Side-chain edits in a minibinder against a plasmid maintenance system killer protein

The target was a plasmid maintenance system killer protein from Bacillota, possibly a single domain of it: MDIIYKDAKTEKLCTNLKEATKKLNKDIAIKLMATINFIQSSSNLKDIISYPPYHFHNLSGKREGEFAIDIGGRKSGYRLILEPLDKNGERFKPCDIDKVTNSVKIILIVEVSNHYE

The starting binder had 94 residues: NERKKAKEKLKKKRGKMTPEQKKYSLQLDKVMDISDVPIDDFLDSMDKLDEAIEASGGSPELKALKERTFRFYMNILQPLFGAEAMLEDLIDAA

The target site had a helical part, including Leu17, Lys26, Ile30, Lys31, Met33, Ala34, Asn37, Phe38, Pro53 and Tyr54, and loops carrying Tyr51, His55 and Gly72 to Lys75. The binder met it with its second and third helices. All structures were models, and every statement about binding is a prediction drawn from a computed interface score, not a measurement. Each variant was compared with the parent, the best design up to that point. Edits always refer to the binder.

With p.Phe81Ser + p.Glu88Ala + p.Asp89Ser, predicted binding was much weaker. In the binder's third helix, Phe81 had covered target Ile30, Lys31 and Ala34, Glu88 had grazed the Gly72 to Lys75 loop, and Asp89 had hydrogen-bonded to target His55. The variant could not be placed reliably. Smaller side chains plausibly gave up both nonpolar surface and polar contact, though no single edit could be blamed.

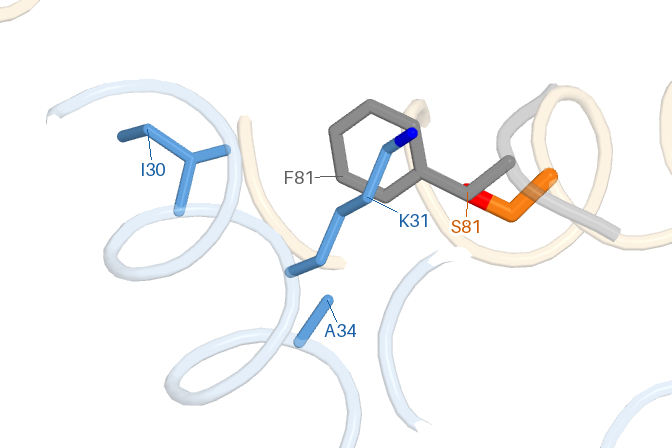
The p.Phe81Ser edit beside target Ile30, Lys31 and Ala34, with the old side chain in gray, the new one in orange and target residues in blue. Throughout, dashed lines are the polar contacts of just the one model drawn; some don't hold up in repeat predictions, and the text doesn't count them.

The combination p.Phe70Leu + p.Arg71Lys + p.Asn75His was computed to be highly unfavorable. Binder Phe70 had rested on target Met33, while binder Arg71 and Asn75 both hydrogen-bonded to target Asn37. No dependable pose emerged. Each replacement kept something of the original chemistry but changed its shape or reach, which may have mattered here.

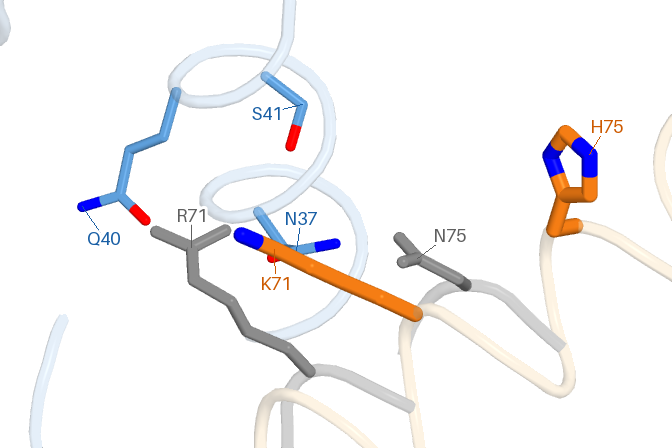
The p.Arg71Lys + p.Asn75His edits, overlaid on the parent's pose near target Asn37, Gln40 and Ser41.

Next, p.Gln78Leu + p.Glu84Tyr + p.Asp92Gln was expected to hurt greatly. Binder Gln78 had lain against target Ala34 and Phe38 and hydrogen-bonded to Tyr51 and Tyr54. Binder Glu84 and Asp92 had formed salt bridges with target Lys31 and Lys75, respectively. Leucine has no side-chain hydrogen-bonding group, and the other replacements are neutral, so lost polar pairing might explain the uncertain pose.

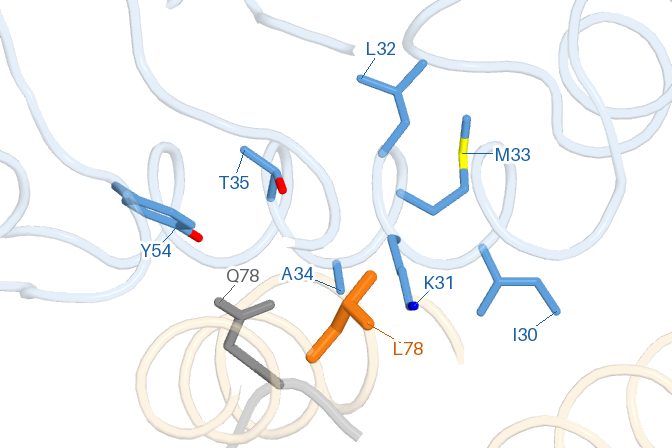
The p.Gln78Leu edit, overlaid on the parent's pose near target Ile30, Ala34 and Tyr54.

On its own, p.Phe70Ile was far inferior by the score. The parent's ring had lain against target Met33, whereas the variant had no trustworthy placement. Isoleucine is also hydrophobic, but it branches close to the backbone and lacks the flat face that often suits a methionine partner.

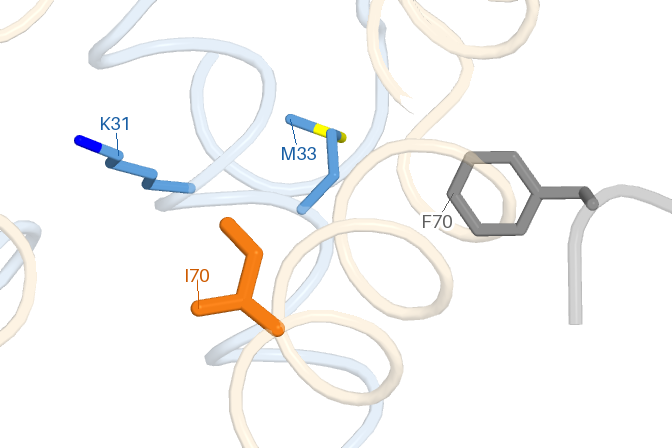
The p.Phe70Ile edit, overlaid on the parent's pose with target Lys31 and Met33.

Predicted binding fell steeply with p.Gln78Ile + p.Phe81Glu, and the model could not settle on a pose. Isoleucine could not supply the side-chain hydrogen bonds of binder Gln78 to the target tyrosines. Glutamate put a charge where binder Phe81 had covered target Ile30 and Ala34. Either change could have been costly.

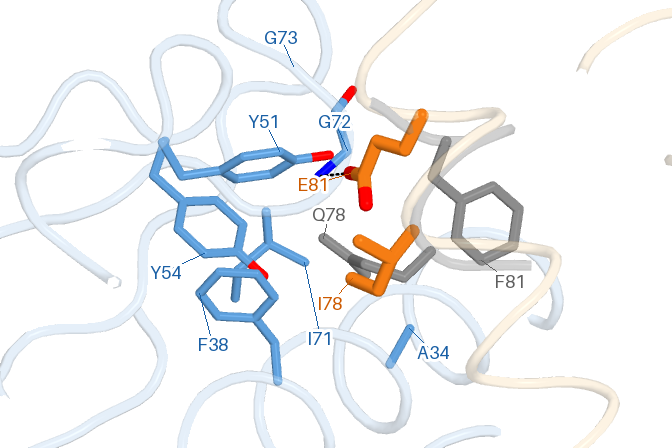
The p.Gln78Ile + p.Phe81Glu edits with target Ala34, Phe38, Tyr51 and Tyr54.

The single edit p.Phe70Leu was computed to be strongly unfavorable, again without a credible pose. Leucine fits helices well and lacks isoleucine's early branch, so branching alone could not account for both results. The likelier inference was that the size or aromatic face of binder Phe70 mattered, against target Met33 or within the binder itself.

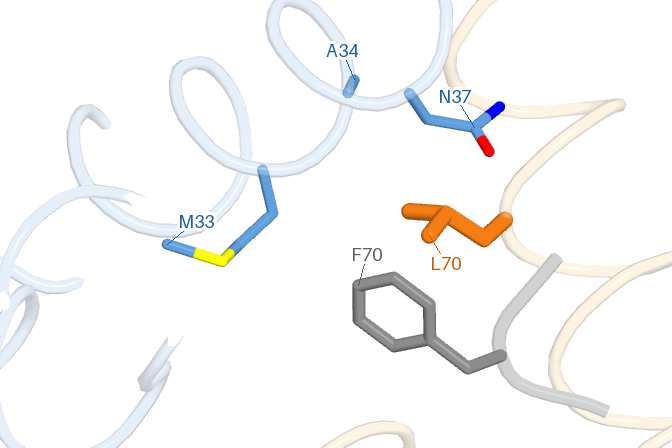
The p.Phe70Leu edit, overlaid on the parent's pose near target Met33, Ala34 and Asn37.

The variant p.Asp29Leu was superior by the score and became the parent. Position 29, in the binder's second helix, had no consistent contact with the target before or after, so contacts did not explain the gain. Leucine favors helices more than aspartate does and may have steadied the binder's fold.

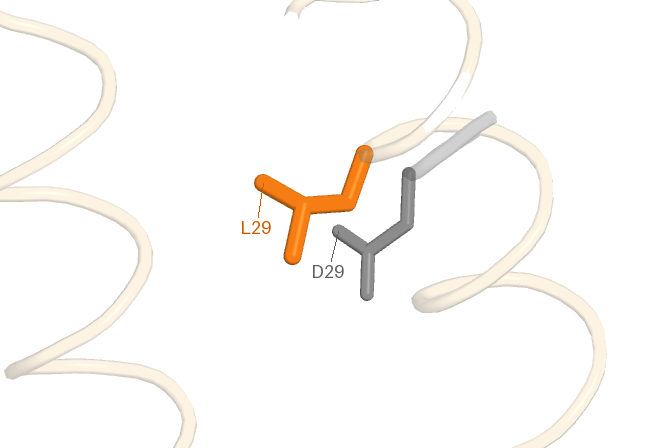
The p.Asp29Leu edit, with no target residue near enough to draw.

For p.Phe70Tyr + p.Phe81Tyr + p.Asp89Leu, predicted binding was far weaker and the pose uncertain. The binder rings that had touched target Met33 and the Ile30 to Ala34 patch each gained a hydroxyl, which is costly to bury without a partner. Leucine at binder position 89 could not keep the hydrogen bond to target His55. These effects could not be separated.

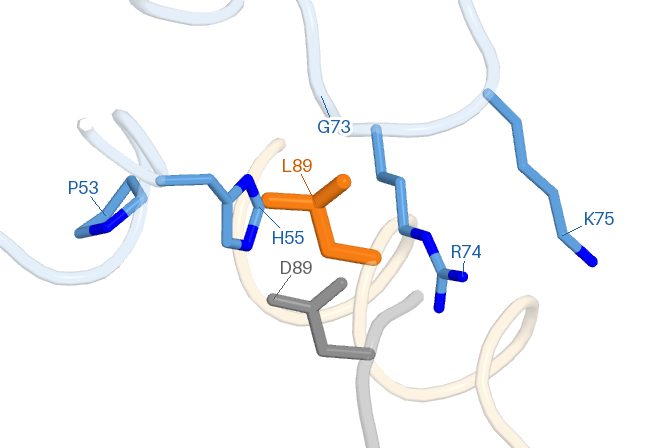
The p.Asp89Leu edit, overlaid on the parent's pose near target Pro53, His55 and Arg74.

The edit p.Asp89Glu was expected to hurt badly. Binder Asp89 had hydrogen-bonded to target His55, but Glu89 found no lasting partner, and the binder shifted. Contacts were also lost between binder Phe42 and target Ile30, binder Gln78 and target Tyr54, and binder Glu84 and target Lys31. Since the charge was unchanged, the extra methylene was the likely problem, suggesting that this position needed a precise reach.

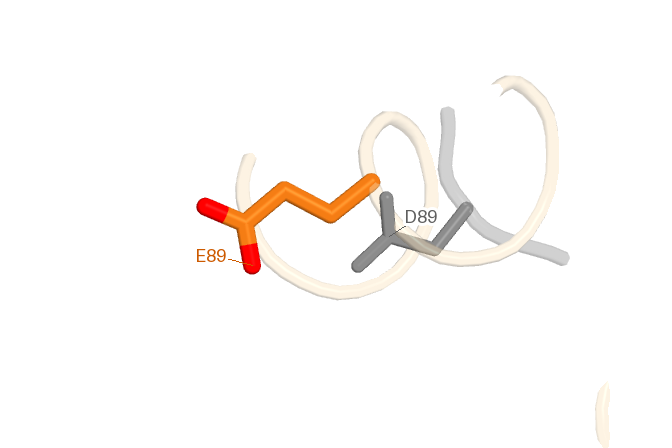
The p.Asp89Glu edit, with the parent overlaid on the variant's pose and no target residue close enough to draw.

A charge reversal, p.Glu84Arg, scored as far inferior. Binder Glu84 had formed a salt bridge with target Lys31, and the variant gave no reliable complex. Arginine would both remove that attraction and bring a bulky positive group toward the lysine, a plausible reason for the loss.

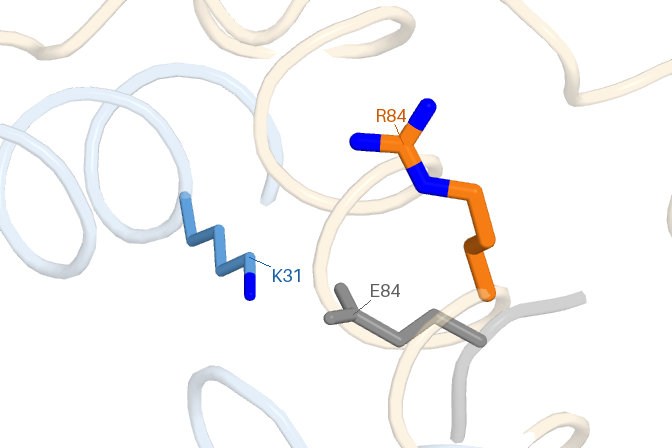
The p.Glu84Arg edit, overlaid on the parent's pose beside target Lys31.

Together, p.Asp50Asn + p.Phe81Tyr + p.Glu84Arg were computed to be very unfavorable. In this parent, Asp50 of the second helix had a salt bridge to target Lys18, which neutral asparagine could not form, and Phe81 still covered target Ile30, Lys31 and Ala34. The pose was unresolved. Because p.Glu84Arg had already caused a large predicted loss alone, little could be learned about the other edits.

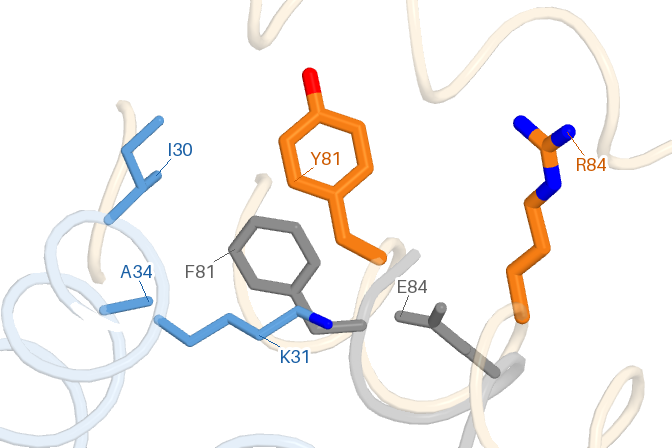
The p.Phe81Tyr + p.Glu84Arg edits, overlaid on the parent's pose with target Ile30, Lys31 and Ala34.

Predicted binding was much weaker with p.Arg71Tyr, which left the binder's placement in doubt. Binder Arg71 only brushed target Asn37 in this parent, so its contacts hardly accounted for so large an effect. A rigid ring may have fitted poorly where a flexible, charged chain had been.

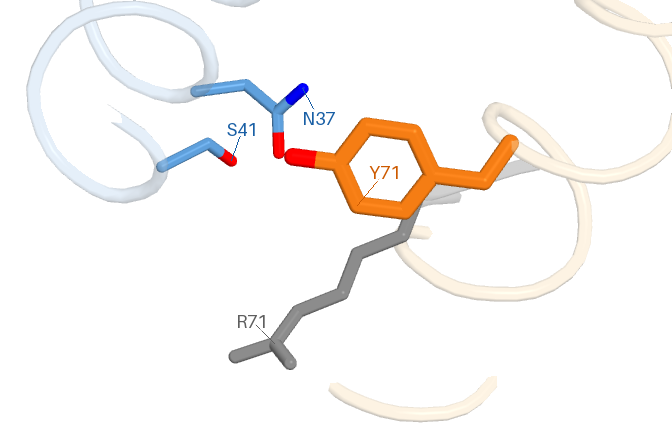
The p.Arg71Tyr edit, overlaid on the parent's pose near target Asn37 and Ser41.

The pair p.Glu88Leu + p.Asp89Gln was expected to hurt severely, and no convincing pose was found. Binder Glu88 had leaned on target Lys75, while Asp89 bonded to target His55. The edits removed negative charge beside a basic target loop, and glutamine, like glutamate, lengthened position 89. Both were possible causes.

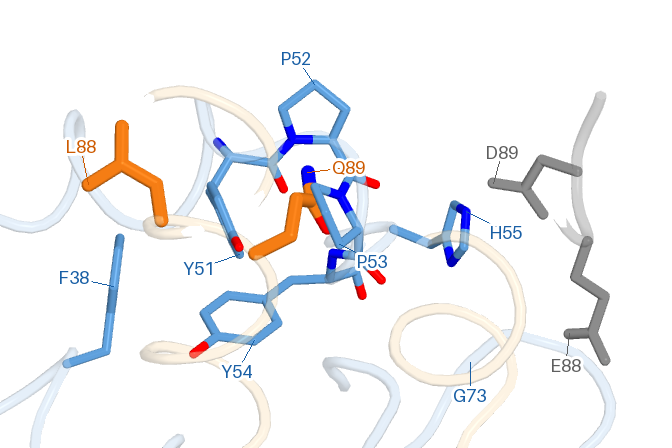
The p.Glu88Leu + p.Asp89Gln edits, overlaid on the parent's pose near target Pro53, His55 and Gly73.

By the score, p.Asp50Pro was greatly inferior. The parent's salt bridge to target Lys18 gave way to a model with no secure placement. Proline removes the charge, but it also lacks the backbone NH that a helix uses, so distortion of the binder's second helix was an equally reasonable explanation.

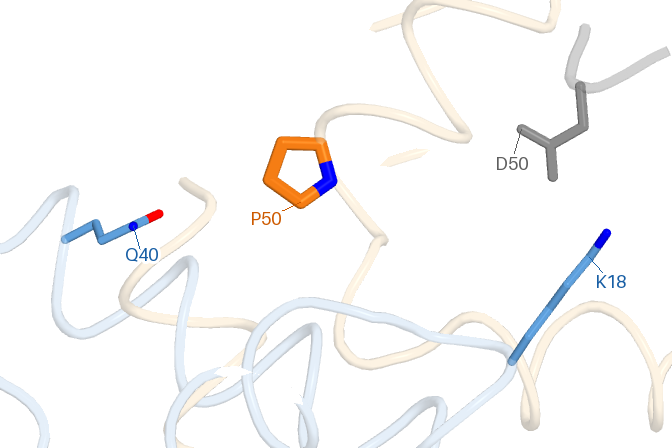
The p.Asp50Pro edit, overlaid on the parent's pose with target Lys18 and Gln40.

The variant p.Phe42Tyr + p.Phe70Ile + p.Asp89Asn had far weaker predicted binding and an indeterminate pose. In the parent, Phe42 had nestled against target Leu17 and Ile30, Phe70 against Met33, and Asp89 had bonded to His55. The earlier result for p.Phe70Ile offered a sufficient explanation, leaving open the effects of a hydroxyl at 42 and a neutral amide at 89.

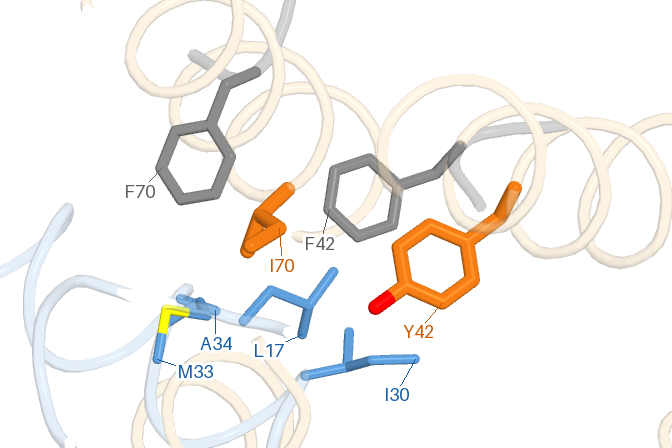
The p.Phe42Tyr + p.Phe70Ile edits, overlaid on the parent's pose with target Leu17, Ile30, Met33 and Ala34.

The pair p.Gln78His + p.Ala85Val was computed to be favorable and was carried forward with Leu29. Binder His78 kept glutamine's packing on target Ala34 and Phe38 and its hydrogen bond to Tyr54, and now lay against Tyr51. Binder Ala85 had touched only target Pro53, whereas Val85 also reached Gly72 and Gly73. Binder Asp89 gained a salt bridge to target Arg74, while binder Met86 lost contact with target Pro52. A polar ring seemed suited to the aromatic surroundings, and valine may have filled spare room by the glycines, but neither edit was tested alone.

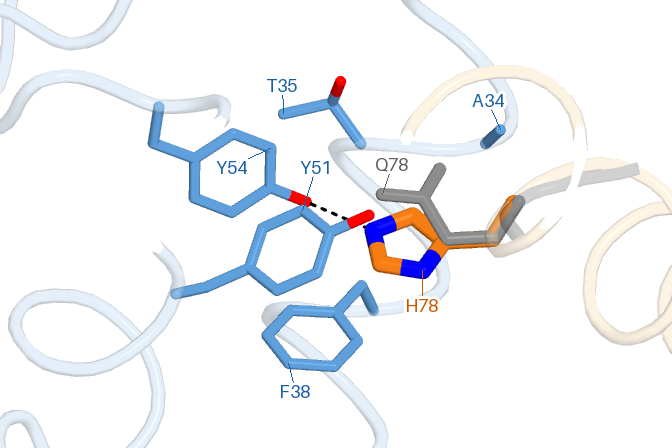
The p.Gln78His edit among target Ala34, Phe38, Tyr51 and Tyr54.

With p.Glu20Lys + p.Pro38Val + p.Asp40Glu, predicted binding was stronger, and these edits were kept. None of these second-helix positions touched the target persistently, before or after. Elsewhere, binder Arg3 came against target Asp27, though also near the like charge of Lys31. Binder Lys9 no longer lay close to target Lys75, and the salt bridge from binder Glu84 to target Lys31 disappeared. An indirect adjustment of the binder's helices was plausible, but could not be assigned to one edit.

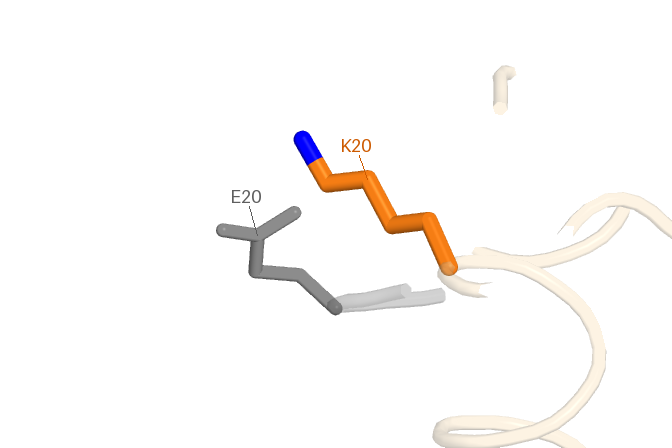
The p.Glu20Lys edit, with the parent overlaid on the variant's pose and no target residue within drawing range.

That variant was the best overall, with a confidently modeled interface and much stronger predicted binding than the start. It carried p.Glu20Lys + p.Asp29Leu + p.Pro38Val + p.Asp40Glu + p.Gln78His + p.Ala85Val.

Its sequence was: NERKKAKEKLKKKRGKMTPKQKKYSLQLLKVMDISDVVIEDFLDSMDKLDEAIEASGGSPELKALKERTFRFYMNILHPLFGAEVMLEDLIDAA

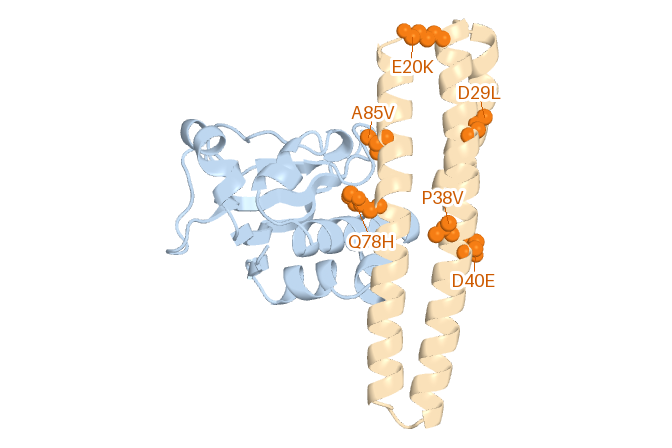
The whole final complex, with the target in pale blue, the binder in pale orange and side chains that differ from the start as orange spheres.

For this target, the predictions favored a nonpolar center with well-fitted polar groups around it. Binder Phe42, Leu43, Phe70, Met74 and Phe81 covered the surface around target Leu17, Ile30, Met33 and Ala34, with the clearest evidence for keeping phenylalanine at 70. A ring able to hydrogen-bond at binder position 78, by target Tyr51 and Tyr54, was favored together with valine at 85, by target Pro53 and the glycines. Binder Asn75 supplied a hydrogen bond to target Asn37.

At the edges, the preferred design kept a short acid at binder position 89 for target His55 and Arg74, and paired binder Asp50 with target Lys18, binder Asp92 with target Lys75, and binder Arg3 with target Asp27. Edits away from direct contact could also improve the score. The predictions argued against leucine or isoleucine at binder position 70, tyrosine at 71, proline at 50, a longer acid at 89, and arginine at 84, even though the best design did without the salt bridge there.